Mutating an antibody Fv against a DUF1330 domain-containing protein

The target is a DUF1330 domain-containing protein, with this sequence: MAKGYWIAQVDVRDSERYKDYVSTAKPAFERFGANFLARGGSVTELEGTARARNVVIEFPSVQHAIDCYNSPEYQAAAKIRQEVADAEMMIVEGI

The starting Fv, numbered sequentially along each chain: VH: QVQLQESGPGLVAPSQSLSITCTVSGFPLADAIINWVRQPPGKGLEWLGMIFVGGGTTYNSALKSRLSISKDNSKSQVFLKMNSLHTDDTARYYCAREESLALDYWGQGTTVTVSS VL: DIVLTQSPASLSASVGETVTITCRASGNIGNYLAWYQQKQGKSPQLLVYYASKLADGVPSRFSGSGSGTQYSLKINSLQPDDFGSYYCQHSFLGSTFGGGTKLEIK

All structures and changes in binding here were predicted, not measured.

Round 1. VH F52T replaced a CDR-H2 ring that lay against the target's helical residues E30 and R31. The predicted effect was weaker binding, so the starting design remained the baseline. T52 reached only R31, and the lost cover over E30 may have mattered in this setting.

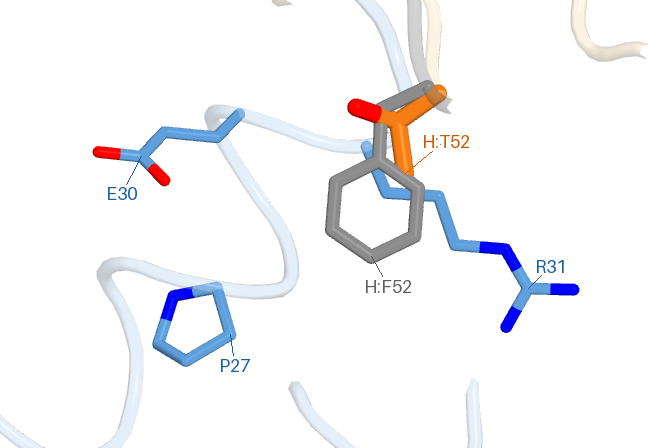
VH F52T near target P27, E30 and R31, with the old side chain gray, the new one orange and target residues blue. Only one of the repeated predictions is pictured each time, with dashes for its possible hydrogen bonds; some don't hold up in repeat predictions, and the text doesn't count them.

Round 2. VH L101F and VL Y32D were tried together. L101 had touched target F32, while Y32 rested on target N70, S71 and P72 and hydrogen-bonded to the N70 backbone. According to the prediction, the pair made the Fv far worse at holding the target. No reliable pose emerged, so neither crowding at 101 nor loss of the tyrosine could be singled out.

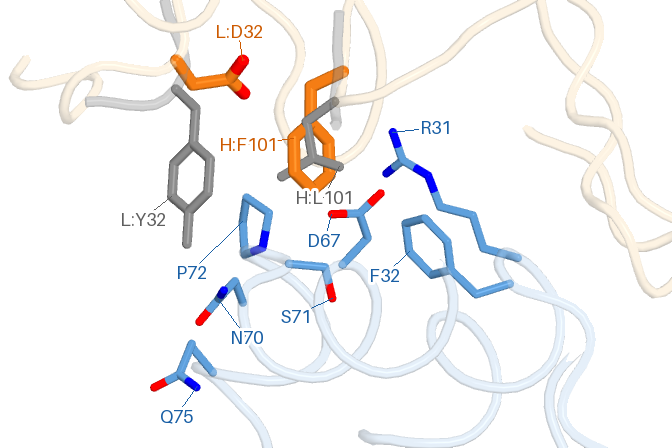
VH L101F and VL Y32D with target R31, F32, D67, N70, S71, P72 and Q75.

Round 3. VH G54K added a side chain where glycine had offered only a backbone hydrogen bond to the backbone of target E30. Against the baseline, the variant was predicted to bind tighter, and it became the new baseline. K54 kept that bond, leaned on target E30 and G33, and hydrogen-bonded to the A34 backbone. Its length and amine probably suited this acidic helix end and the loop beyond.

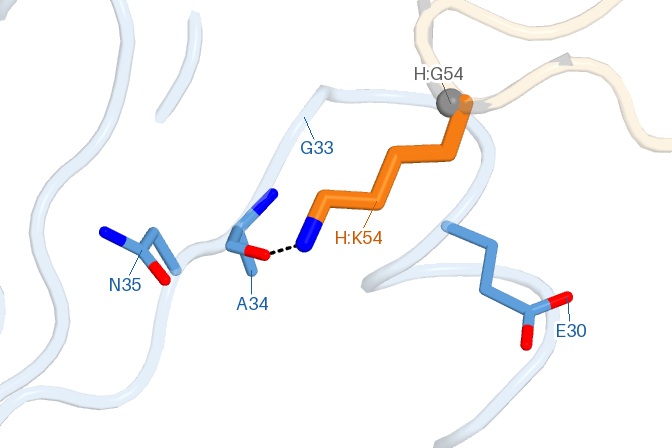
VH G54K with target E30, G33, A34 and N35.

Round 4. VH G56T changed a CDR-H2 glycine with no steady hold on the target. The expected effect was much weaker binding, and the mutation was dropped. The complex could not be modelled with confidence. Perhaps the loop, as it then stood, had trouble fitting a branched residue.

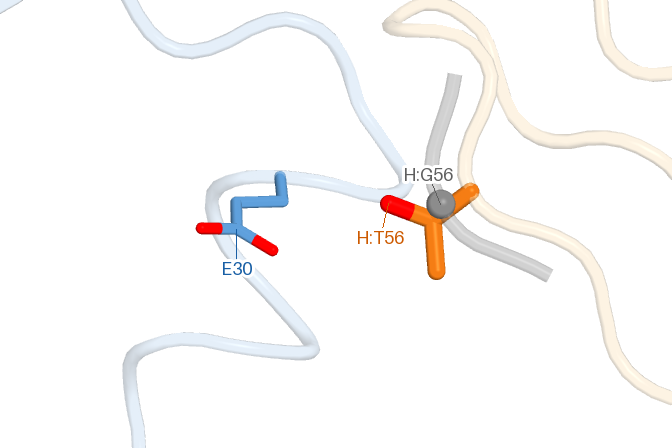
VH G56T beside target E30.

Round 5. VH V53M came with VL Y32N and F92Y. V53 had sat against target R31, F32 and G33, with a backbone-to-backbone hydrogen bond to R31. Y32 had covered target N70 to P72, and F92 had touched P72. The prediction made the Fv much worse at holding on. With both chains altered and no trustworthy pose, the cause stayed open.

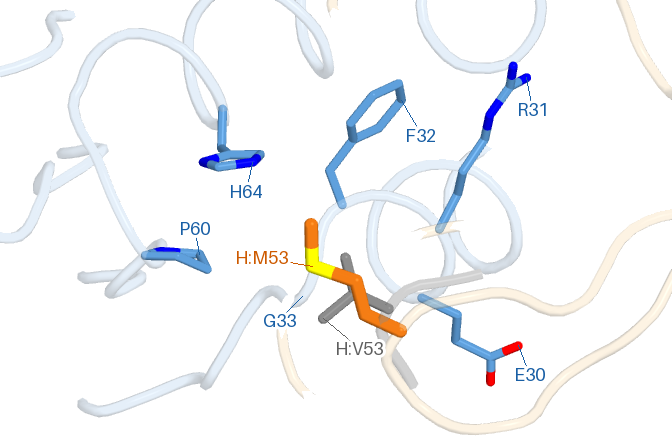
VH V53M with target E30, R31, F32, G33, P60 and H64.

Round 6. VH F52L and K54N altered the ring, which by then touched target P27, E30 and R31, and the lysine reaching E30, G33 and A34. Next to the baseline, this variant was predicted to bind far more weakly. Its placement was uncertain, though two shorter side chains could plausibly have covered less of the helix end.

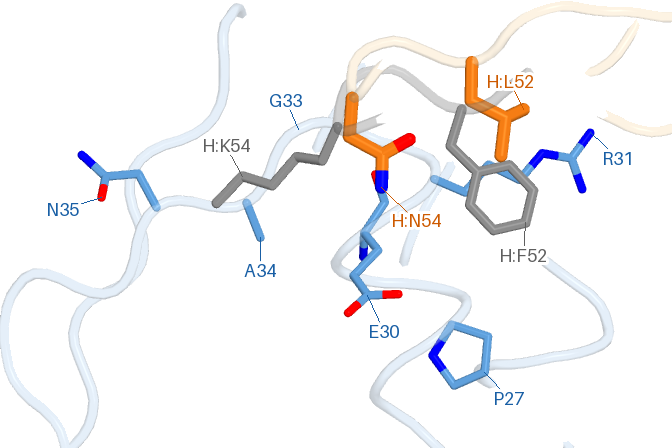
VH K54N and F52L with target P27, E30, R31, G33, A34 and N35.

Round 7. VH M50D and F52Y replaced a methionine lying against target R31 and the ring over P27, E30 and R31. Predicted binding was neither stronger nor weaker, so the baseline stood. D50 formed a salt bridge with R31, while Y52 touched E30 and R31 but not P27. The charge pair may only have repaid the lost packing and the cost of taking aspartate out of water.

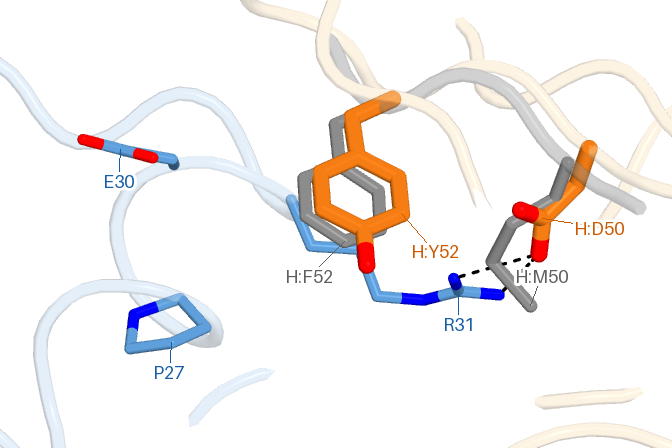
VH F52Y and M50D with target P27, E30 and R31.

Round 8. VH I33K and E99T changed an isoleucine nestled against target R31 and F32 and a glutamate close to the similarly charged target D67. By the prediction, the Fv became far worse at gripping the target. There was no dependable structure. Lysine beside R31 could have been repulsive, but it was not tested alone.

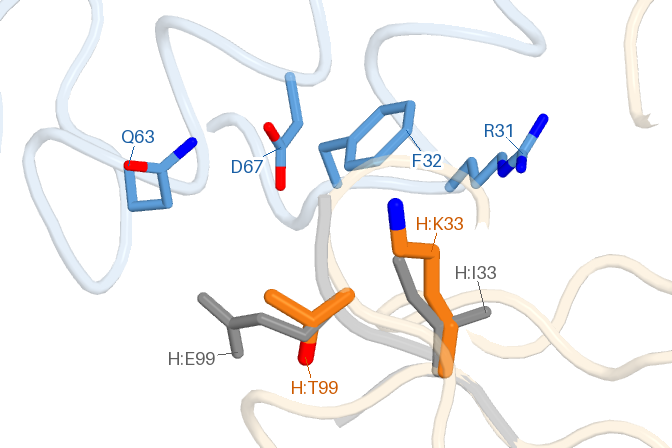
VH I33K and E99T laid onto the earlier design's pose, with target R31, F32, Q63 and D67.

Round 9. VH F52T and G56T were combined with VL L93F. F52 had covered target P27, E30 and R31, G56 had no steady contact, and L93 had touched target P72 and E73. Compared with the baseline, the variant was predicted to bind tighter, and all three were carried forward. T52 touched R31, T56 grazed E30, and F93 rested on P72 and E73. Each threonine had been predicted to hurt alone, so context evidently mattered. The smaller residue at 52 may have made room for T56, or the new ring, or the earlier K54, may have compensated.

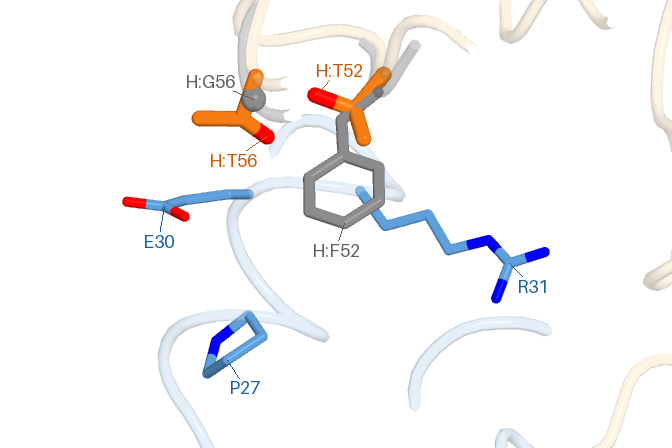
VH F52T and G56T with target P27, E30 and R31.

Round 10. VL Y32V and S91F replaced the tyrosine that bonded to the target N70 backbone and covered S71 and P72, and a serine that only brushed P72. The computed result was much weaker binding. V32 kept just P72, and F91 reached target R31. VL F93 left P72 for P27, while VL Y50 bonded to target D67 and VH K54 touched A34. These gains apparently could not make up for the looser hold around P72.

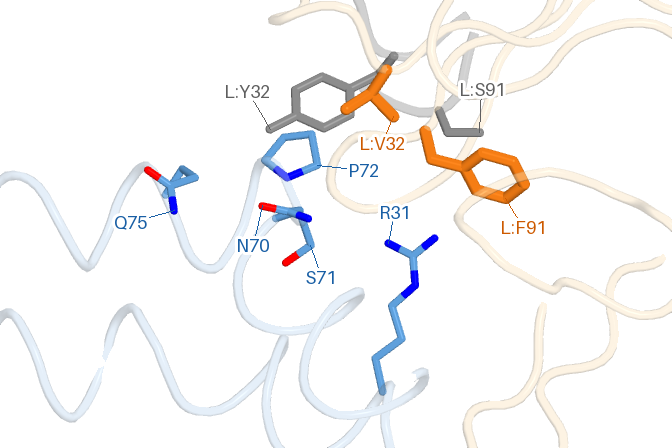
VL Y32V and S91F with target R31, N70, S71, P72 and Q75.

Round 11. VH V53Y, T56R and E98Y changed the valine against target R31 to G33, the threonine grazing E30, and a glutamate salt-bridged to R31. According to the prediction, the Fv held the target far worse. No convincing pose was found, leaving both the added bulk and the lost charge pair as suspects.

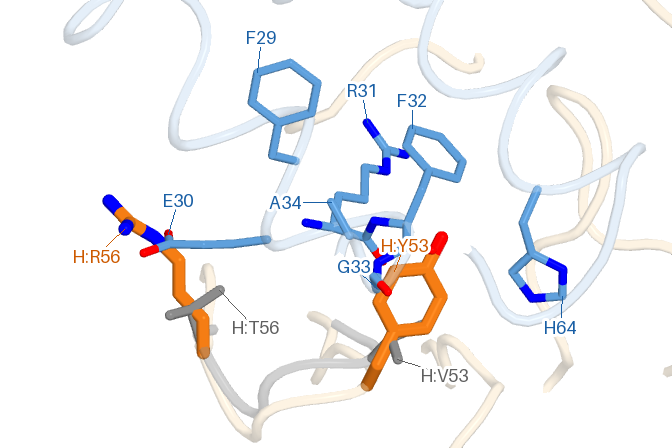
VH V53Y and T56R laid onto the earlier design's pose, with target F29, E30, R31, F32, G33, A34 and H64.

Round 12. VH T58E and VL G30E put acids at two positions without steady target contacts. Versus the baseline, the variant was predicted to bind tighter, and both were kept. VL E30 still made no steady contact, and VH E58 sat near the like charge of target E73, so their own contacts did not explain the gain. It may have been indirect, since VH T56 settled onto target E30 and VH L101 reached P72.

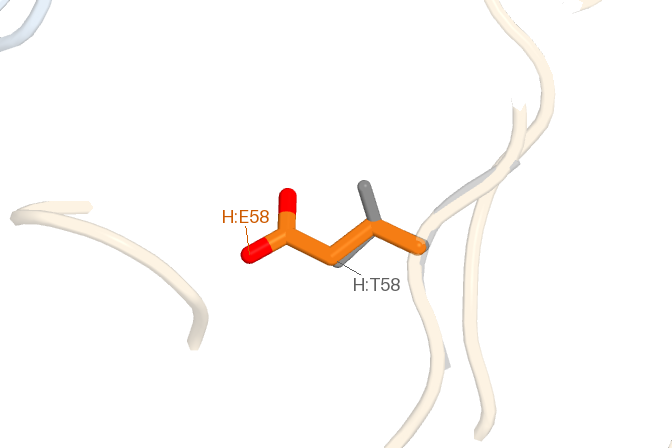
VH T58E, with no target residue close enough to be drawn.

Round 13. VH V53H alone replaced the valine that fitted against target R31, F32 and G33 and bonded to the R31 backbone. The expected effect was far weaker binding. The pose was unreliable, but this single change suggested that a larger, more polar ring fitted poorly where the two backbones met.

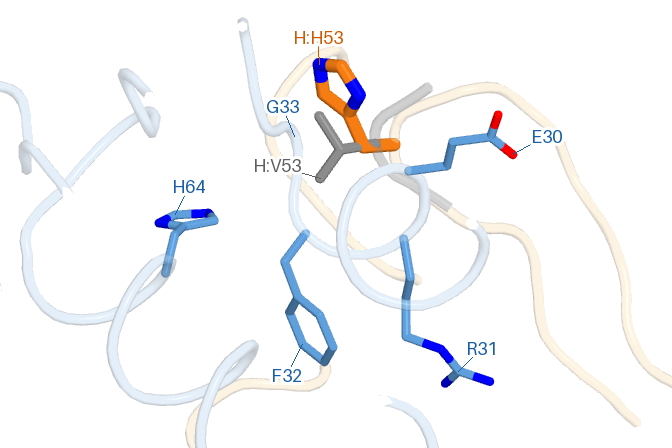
VH V53H with target E30, R31, F32, G33 and H64.

Round 14. VH I33L and V53W changed two residues that both touched target R31 and F32, with V53 also meeting G33. The prediction left the Fv much worse at holding the target. Both kept their packing partners, and W53 bonded to the E30 and R31 backbones. VH E58, S100 and L101 gained contacts with target R31, Q63 and N70, respectively. However, VH K54 lost G33 and both its hydrogen bonds, suggesting that the loop had been displaced.

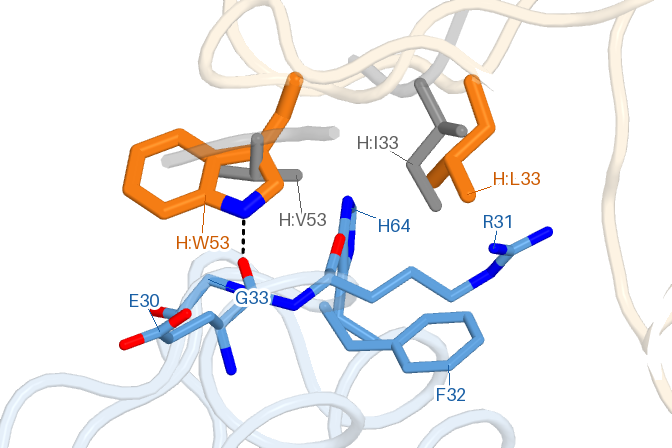
VH V53W and I33L with target E30, R31, F32, G33 and H64.

Round 15. VH E99T accompanied VL S91G and F93S. E99 had skimmed target Q63 and D67, S91 had brushed P72, and F93 had rested on P72 and E73. Set against the baseline, the variant was predicted to bind much more weakly. T99 behaved much as before, but G91 and S93 lost touch with the target. VH T56 also left target E30, and VH L101 left F32. Thinner packing was the probable cause.

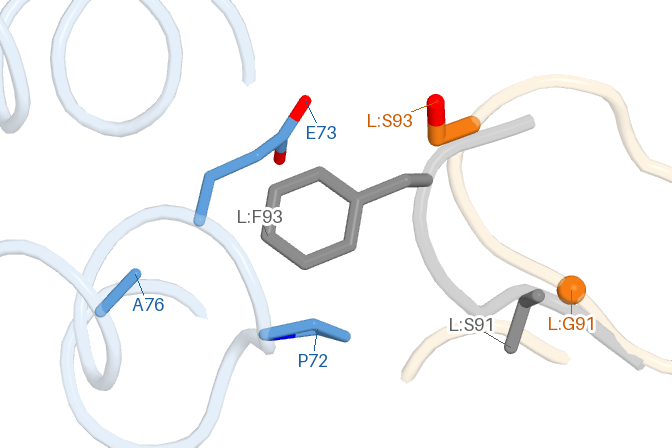
VL F93S and S91G with target P72, E73 and A76.

Round 16. VH I33L, VL Y32L and VL F93L put leucine in place of residues touching target R31 and F32, N70 to P72, and P72 and E73, respectively. Modelled binding became far weaker. L33 and L93 kept their partners, but L32, lacking a hydroxyl, retained only P72. VH T56 left target E30. As in round 14, which shared I33L, VH E58 gained a salt bridge to R31 while K54 lost its hydrogen bonds, hinting that shape at 33 helped position CDR-H2.

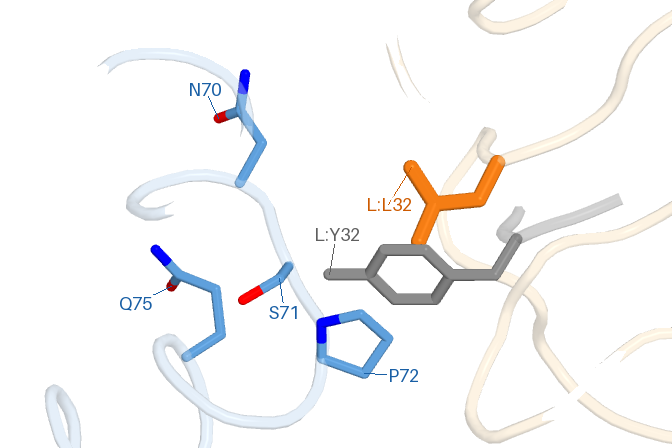
VL Y32L with target N70, S71, P72 and Q75.

Round 17. VH D31G and T52L replaced an aspartate that touched target P60 and bonded through its backbone to H64, and the threonine against R31. The pair was predicted to make the Fv far worse at holding on. G31 kept the bond but lost P60, and L52 still met R31. VH V53 no longer packed against R31, and K54 lost its packing and backbone bond with E30, so a shifted CDR-H2 may have been responsible.

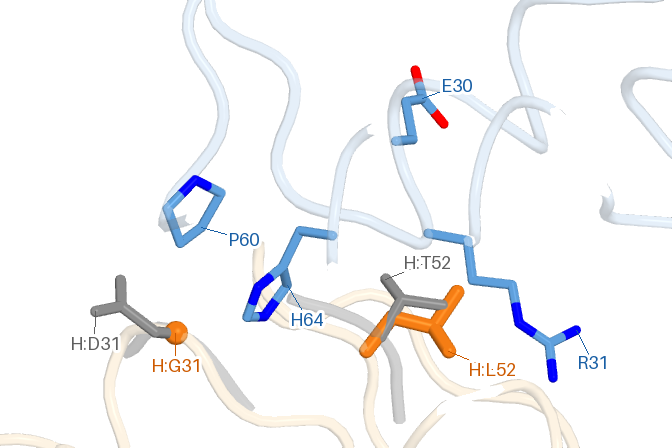
VH D31G and T52L with target E30, R31, P60 and H64.

The best design came from round 12 and carried VH F52T, G54K, G56T and T58E with VL G30E and L93F. It had a confidently modelled interface and was predicted to bind far better than the start.

Its sequence: VH: QVQLQESGPGLVAPSQSLSITCTVSGFPLADAIINWVRQPPGKGLEWLGMITVKGTTEYNSALKSRLSISKDNSKSQVFLKMNSLHTDDTARYYCAREESLALDYWGQGTTVTVSS VL: DIVLTQSPASLSASVGETVTITCRASGNIENYLAWYQQKQGKSPQLLVYYASKLADGVPSRFSGSGSGTQYSLKINSLQPDDFGSYYCQHSFFGSTFGGGTKLEIK

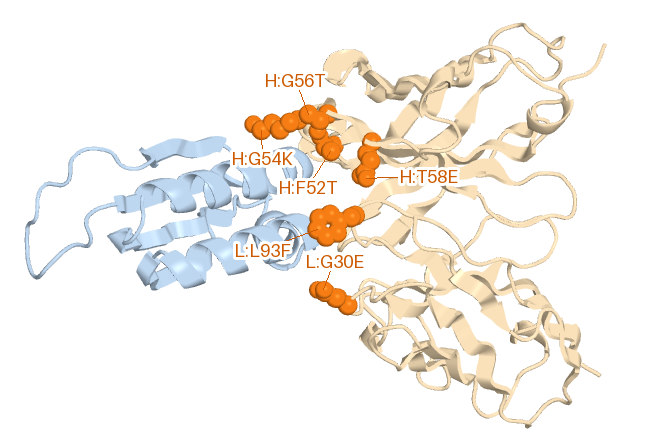
The whole final complex, with the target pale blue, the binder pale orange and side chains that differ from the start as orange spheres.

For this target, the predictions favored holding two patches at once. At target E30 to A34, they favored compact, branched VH I33 and V53, a long basic side chain at VH 54, and intact backbone hydrogen bonds from 53 and 54. Target R31 was met by VH M50 and the acidic E98. Threonines at VH 52 and 56 were favored only in combination, alongside VL F93.

At target N70 to E73, the predictions favored aromatic cover from VL Y32, F92 and F93, with the tyrosine bonding to the N70 backbone. VH L101 spanned the two patches, while VH D31 and S100 added hydrogen bonds to target H64 and D67.

The predictions argued against larger residues at VH 53, replacing VH I33 or VL Y32, and stripping side chains from around target P72, although most of that evidence came from combined mutations. Extra salt bridges to R31 brought no clear predicted gain, and they never made up for a loosened CDR-H2.